The target is a barstar family protein from a Geminicoccaceae bacterium, and the sequence may cover only one of its domains. The site lies on a set of β-strands and their neighbouring loops, and the binder is a nanobody.

Target sequence: MSGWPRVARLDGRQRTKAAVMRKLRRDLRLPRHFGGNLDALFDSLTTDVGGPVRVSWHVTKGAAAGLGDDLAPLRRTMEEAAAERPDLEVAIRG

Starting nanobody: QVQLVESVGGLVQPGDSLRLSCAASGPNLSEYLMAWFRQVPGKEREFVSHIFNNGYAVYADSVEGRFTISRDSAKRTVYLQMNTLAPEDTAAYYCAAIDLDRYTGFDISDVDSWGQGTLVTVSS

Folding the sequences together gives this model.
Amino acid sequence: MSGWPRVARLDGRQRTKAAVMRKLRRDLRLPRHFGGNLDALFDSLTTDVGGPVRVSWHVTKGAAAGLGDDLAPLRRTMEEAAAERPDLEVAIRG
Amino acid sequence: QVQLVESVGGLVQPGDSLRLSCAASGPNLSEYLMAWFRQVPGKEREFVSHIFNNGYAVYADSVEGRFTISRDSAKRTVYLQMNTLAPEDTAAYYCAAIDLDRYTGFDISDVDSWGQGTLVTVSS
Repeated sequence: MSGWPRVARLDGRQRTKAAVMRKLRRDLRLPRHFGGNLDALFDSLTTDVGGPVRVSWHVTKGAAAGLGDDLAPLRRTMEEAAAERPDLEVAIRG
Repeated sequence: QVQLVESVGGLVQPGDSLRLSCAASGPNLSEYLMAWFRQVPGKEREFVSHIFNNGYAVYADSVEGRFTISRDSAKRTVYLQMNTLAPEDTAAYYCAAIDLDRYTGFDISDVDSWGQGTLVTVSS
């Protein structure tokens, strides 16, 4: 599997910050001690996860409503992490 | 559904260069990982290279430094520039698209669409 990207998928079923972090931890195989906060997410995406990596996020109306004020910081954190490393691609829709 | 059409390959001499192109059509092309694979007759299809929408490219060890994958989003086209070709590069080359919504990260069965393949022959 050398060269194949690791992909995390957020498809609208994750409607809370905790659910988003849990899905990311599972899909990217983040360690159990992953704190599930924005600083931990940024650090993991920029330092801990080997590339190539893609995060695909389909933000449905239901997910946006459920996340509320957590949506923008989550989006910003992932976009900022992708700006730090070219082998991380973040694709967010919705 | 994404549809892929490769350019015509060719017969070349060792040390020559050849450029393949793959025209892609279909909805939501930016959601697909675009890749090249190759197959020597009697062997399994093997990974050659893939490219993200942001242009980040990954190569198999056997071609790194000699092959370059690129894409032109405006033309919906993916290219494979093959330099310093050797007889071991003789194969059918396939353009591939991987739907990242269905991608499991395990193997070639994740490819959702294949081109018909194009033969590249490097004389020995």

The site includes target strand residues V7, R9, V53, R54, E89 and R93, and loop residues G3, W4, P5, P52, P86 and D87. Numbering is sequential along each chain and follows no antibody scheme. All structures and binding outcomes here are predicted by computation, and none has been measured. Each trial is compared with the template, the best design up to that point.

## Trial 1: Y56E

Y56E, in CDR2, is expected to give a weaker binder. The tyrosine rests against target P86 and D87, whereas the glutamate variant has no reliable bound model. Losing a ring that suits proline, while placing a negative charge near an aspartate, probably accounts for this. The template keeps Y56.

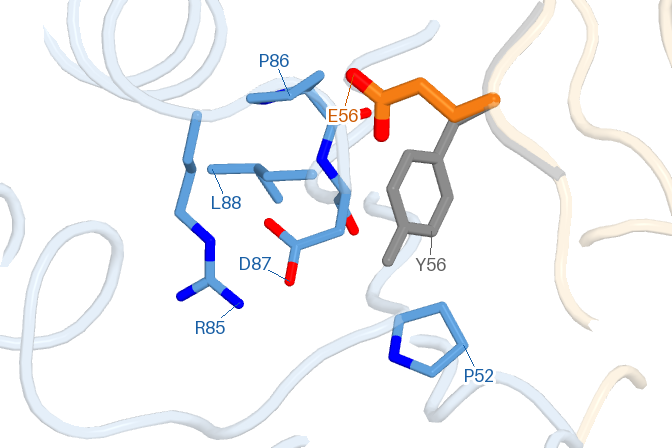
Y56E overlaid on the earlier design's pose near target P52, P86 and D87, with the old side chain gray, the new one orange and target residues blue. Dashes in these pictures mark polar contacts in a single prediction; the discussion ignores those that don't recur across predictions.

## Trial 2: L100Y

The predicted effect of L100Y, in CDR3, is positive. Like the leucine, the tyrosine lies against target R54 and makes a backbone hydrogen bond to target R9, but it also reaches target V7. The larger side chain appears to cover more of the strand surface. Y100 joins the template.

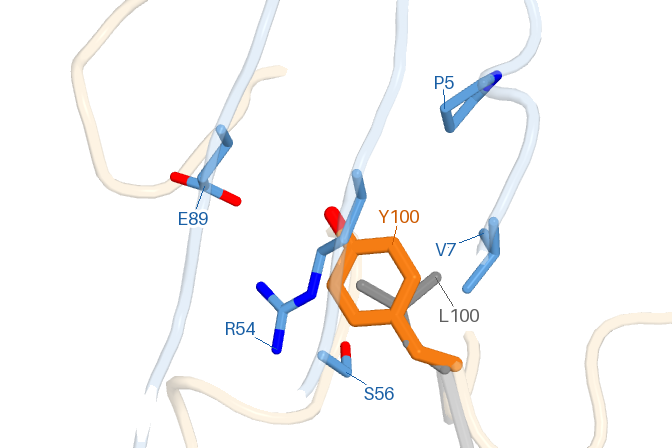
L100Y beside target V7, R54 and E89.

## Trial 3: D107P

With D107P in CDR3, the nanobody is expected to be a much stronger binder. The aspartate only grazes target M1, while the proline sits against both M1 and W4. Binder F47 gains contact with target M1, and binder H50 with target W4 and P5, although binder F52 leaves target D87 and binder F106 leaves target W4. Proline plausibly suits these nonpolar neighbours better than a charge does, and may also stiffen the loop. P107 is carried forward.

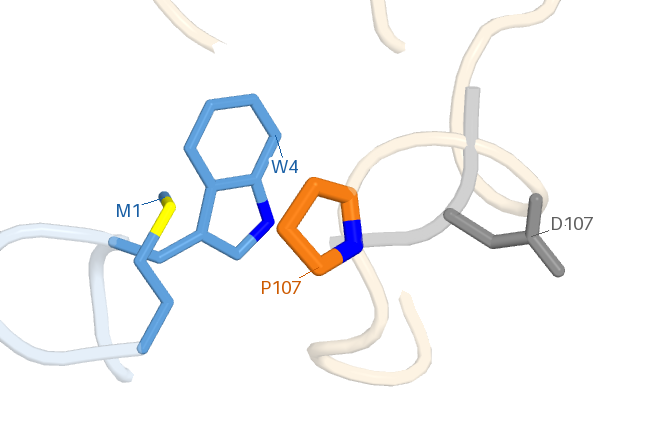
D107P beside target M1 and W4.

## Trial 4: L33Q/Y56L

L33Q/Y56L, in CDR1 and CDR2, has a strongly negative predicted effect. In the template, L33 contacts target W4 and P5, and Y56 covers target P52, P86 and D87. The variant cannot be placed with confidence. Added polarity at 33 or the missing ring at 56 could be responsible, and neither substitution is kept.

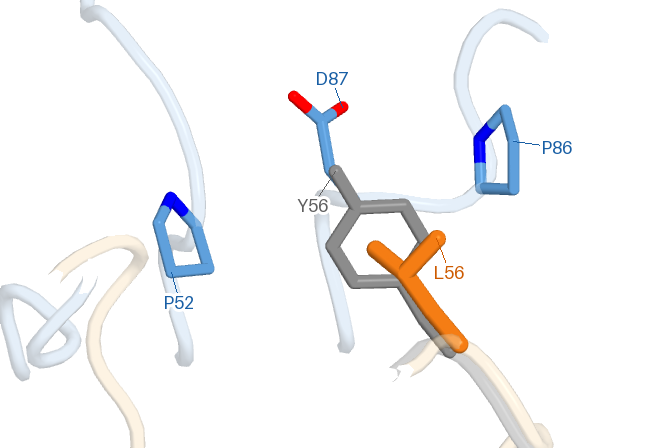
Y56L overlaid on the earlier design's pose near target P52, P86 and D87.

## Trial 5: Y56Q/G105K

Y56Q/G105K is expected to be a much weaker binder. Glutamine removes the ring from target P52, P86 and D87, while lysine adds bulk and charge where CDR3's glycine just brushes target W4. No dependable pose emerges, and the two effects cannot be separated, though every replacement of Y56 so far has come with a predicted loss. The template is unchanged.

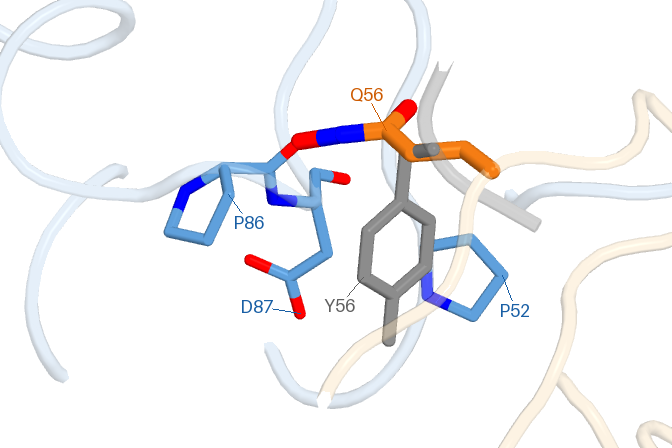
Y56Q near target P52, P86 and D87.

## Trial 6: Y103W

Y103W, in CDR3, is expected to make a stronger binder. Tryptophan keeps the tyrosine's packing against target W4, P5 and V7, but gives up its hydrogen bonds to target W4, P5 and R9. Binder D101 gains a hydrogen bond to target H58 and a salt bridge to target R93, while binder S30 loses its backbone bond to target R54. The broader ring or the new D101 interactions may outweigh the lost bonds. W103 enters the template.

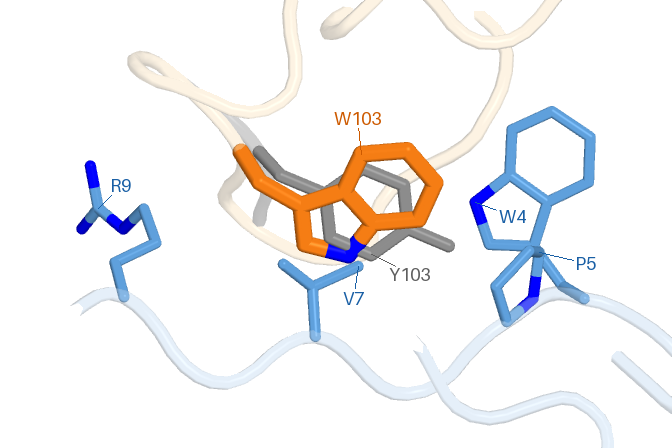
Y103W among target W4, P5, V7 and R9.

## Trial 7: H50W/N53Y

For the CDR2 pair H50W/N53Y, the predicted effect is positive. Like the histidine, W50 hydrogen-bonds to the backbone of target G3 and lies against target W4, P5 and P52. Y53 retains the backbone bond to target E89.

Elsewhere, binder S30 and F52 regain target R54 and D87, respectively, while binder F47, V58 and W103 lose target M1, P52 and W4, respectively. Tryptophan may fill the space beside the prolines better, but the contacts do not show which substitution helps. Both are kept.

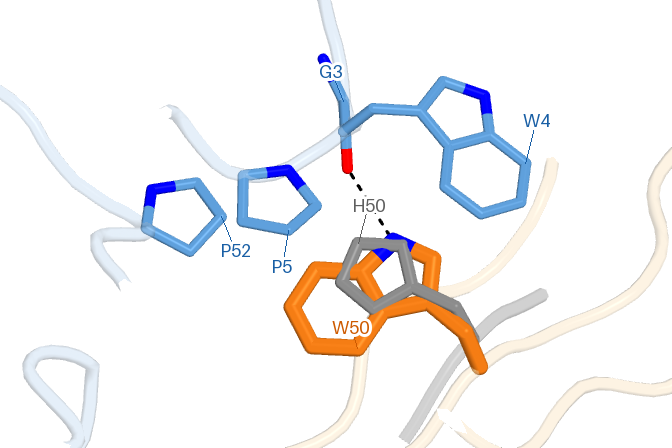
H50W among target G3, W4, P5 and P52.

## Trial 8: F52L

F52L, in CDR2, is expected to yield a weaker binder. The phenylalanine touches target P5, P52, V53, R54, D87 and E89, and leucine keeps only E89. Binder V58 also parts from target G3. Hydrophobicity alone seems insufficient where a broad, flat ring spans loops and strands. F52 stays.

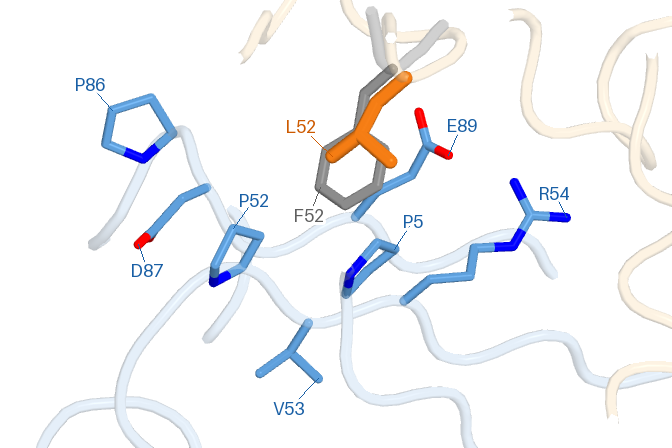
F52L among target P5, P52, V53, R54, D87 and E89.

## Trial 9: W103I

The predicted effect of W103I is negative. Tryptophan covers target P5 and V7, whereas isoleucine keeps V7 and adds a backbone bond to target R9. Binder Y56 loses target P52, and binder D101 loses its salt bridge to target R93. New hydrogen bonds from binder Y100 and D110 to target E89 and W4, respectively, do not compensate. Both aromatics tried here reach P5, which suggests that this reach matters. The template retains W103.

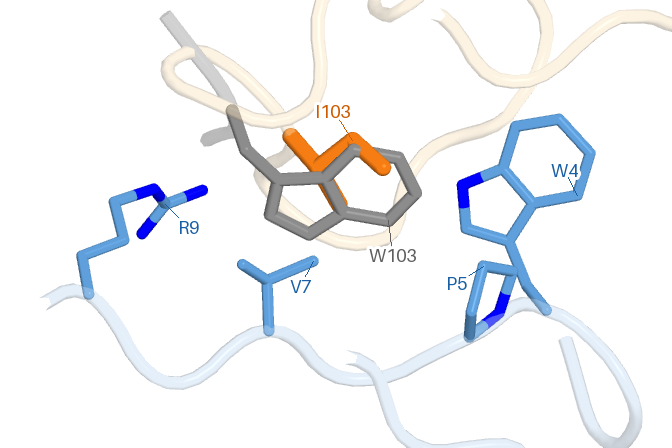
W103I among target W4, P5, V7 and R9.

## Trial 10: L33F/F52L

L33F/F52L is expected to be a weaker binder. F33 touches target W4 and P5 as the leucine did, while L52 holds only target P5 and E89. Binder Y100 and W103 gain contacts, but binder E31, F37 and V58 lose packing. F52L alone already carries a predicted penalty, so L33F fails to rescue it but is not necessarily harmful itself. Neither is adopted.

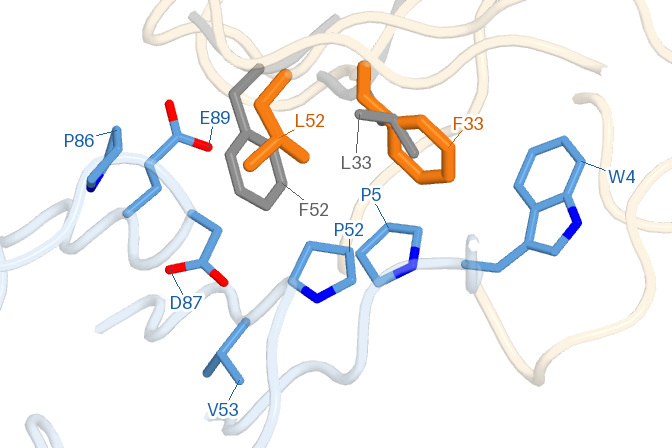
L33F/F52L near target W4, P5, P52, V53, D87 and E89.

## Trial 11: N54G

N54G, in CDR2, has a negative predicted effect. Glycine preserves the backbone bond to target E89, but loses the asparagine's packing there and its hydrogen bond to the backbone of target P86. Binder W103 picks up target W4. The asparagine side chain probably helps fasten CDR2 to the end of this strand, and it remains in the template.

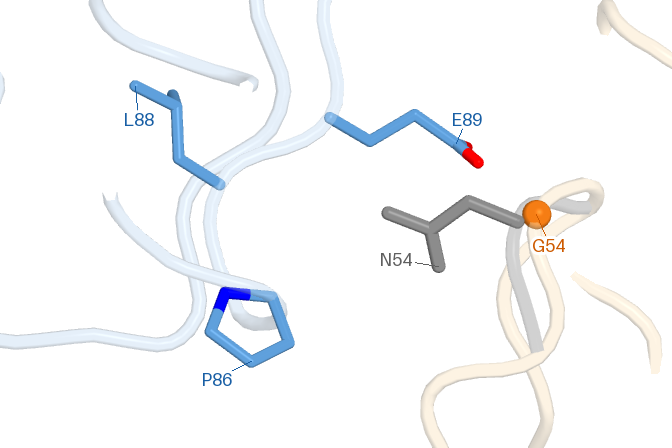
N54G beside target P86, L88 and E89.

## Trial 12: L33E/P107A

The L33E/P107A variant is expected to be a far weaker binder. Both original residues contact target W4, and L33 also meets target P5. The variant has no trustworthy pose. A charge against these rings is likely costly, and alanine offers less surface and rigidity than proline, but either could dominate. Both substitutions are dropped.

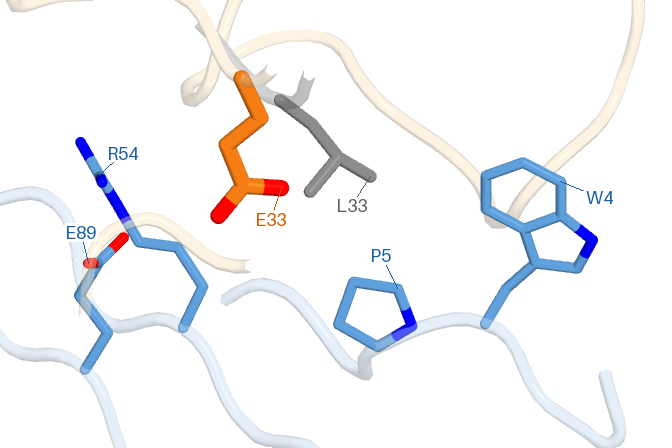
L33E overlaid on the earlier design's pose near target W4, P5, R54 and E89.

## Trial 13: V58T

For V58T, in CDR2, the predicted effect is about neutral. Valine rests on target G3, and the similarly shaped threonine only skims it, suggesting that this contact contributes little. The template keeps V58.

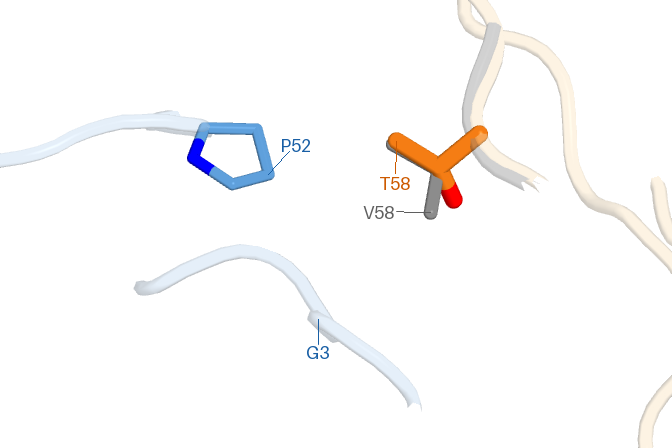
V58T near target G3 and P52.

## Trial 14: Y100H/P107L

The predicted effect of Y100H/P107L is strongly negative. H100 keeps the tyrosine's contacts with target V7 and R54 and adds a hydrogen bond to R54. L107 loses the proline's hold on target W4 and finds no stable partner. Binder D101 shifts its salt bridge from target R93 to R9, losing its backbone bond there, while binder F52 leaves target D87 and binder W103 gains target W4. Losing the proline is a plausible cause, though it is not isolated. The template stands.

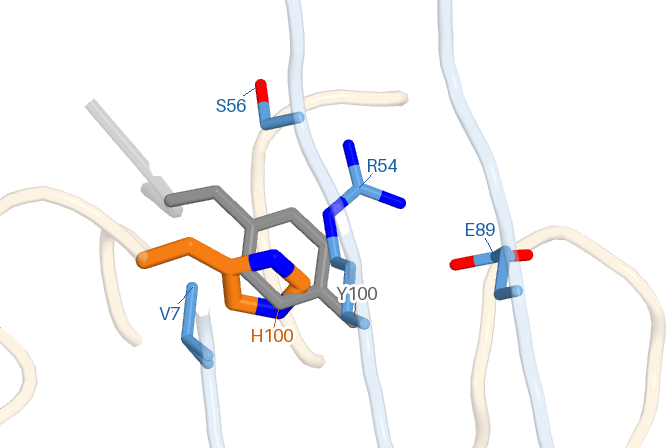
Y100H beside target V7, R54 and E89.

## Trial 15: I98F

I98F, in CDR3, is expected to bind about as well as the template. Either side chain lies against target W4. The backbone bond to target R9 passes from binder D101 to W103, and D101 loses its salt bridge to target R93, so that bridge appears dispensable here. I98 is retained.

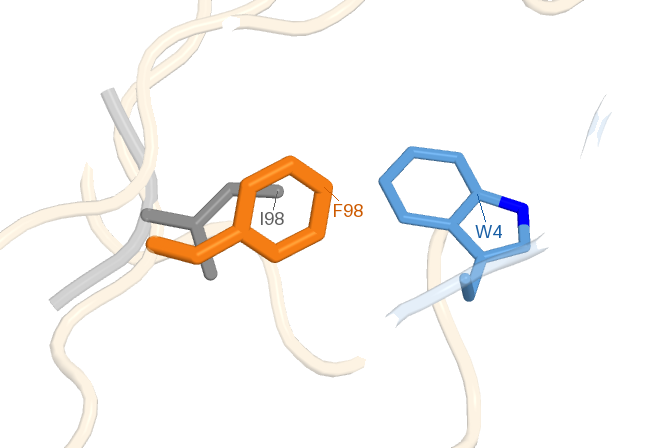
I98F beside target W4.

## Trial 16: L33I/N54S

With L33I/N54S, the nanobody is expected to be a much weaker binder. I33 keeps target P5 but loses target W4. S54 keeps the contacts with target E89 and adds a hydrogen bond there but, like glycine, misses target P86. In CDR3, Y100 trades packing on target V7 for a bond to target E89, W103 shifts toward target W4, and D101 loses its salt bridge. The missing W4 and P86 contacts may both contribute. Neither substitution is kept.

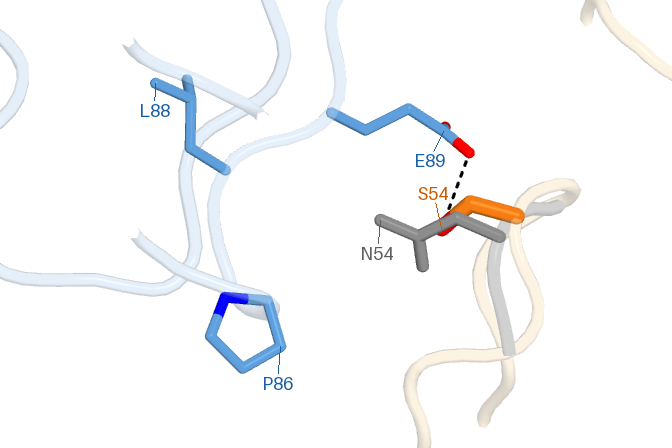
N54S beside target P86, L88 and E89.

## What the predictions favor

The best design comes from trial 7 and carries H50W/N53Y/L100Y/Y103W/D107P. It has a confidently modelled interface and is expected to be a much stronger binder than the starting nanobody.

Final nanobody: QVQLVESVGGLVQPGDSLRLSCAASGPNLSEYLMAWFRQVPGKEREFVSWIFYNGYAVYADSVEGRFTISRDSAKRTVYLQMNTLAPEDTAAYYCAAIDYDRWTGFPISDVDSWGQGTLVTVSS

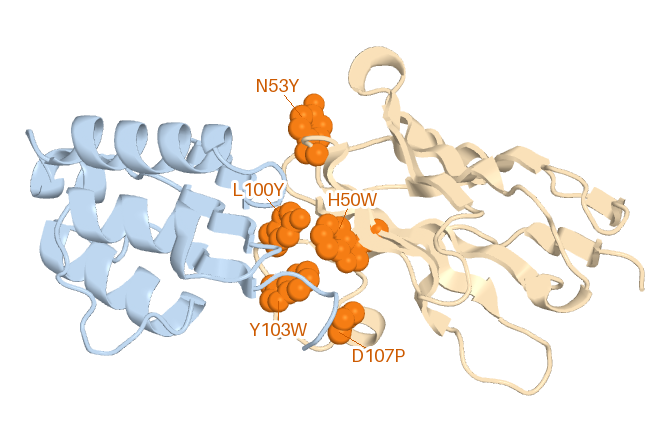
The final complex, with the target pale blue, the binder pale orange and side chains that differ from the start as orange spheres.

The predictions favor nonpolar cover for target W4 and P5. Binder L33, W50 and P107 supply it, together with framework F37 and F47 and either isoleucine or phenylalanine at 98. Proline at 107 gives the largest single predicted gain.

Aromatic side chains are favored across the adjoining surface: binder F52 between loops and strands, Y56 on target P52 and P86, Y100 on target V7 and R54, and W103 on target P5 and V7. Among the polar contacts, asparagine at binder 54 is preferred, probably because it reaches the backbone of target P86. Binder 58 tolerates valine or threonine.

The changes to avoid are aliphatic replacements at binder 52 or 103, glycine at 54, and acidic residues at 56 or 107. Polar residues at 33 and other replacements of P107 also look unfavorable, though they were tried only in pairs. An extra hydrogen bond is no assurance of better predicted binding when packing is lost to gain it.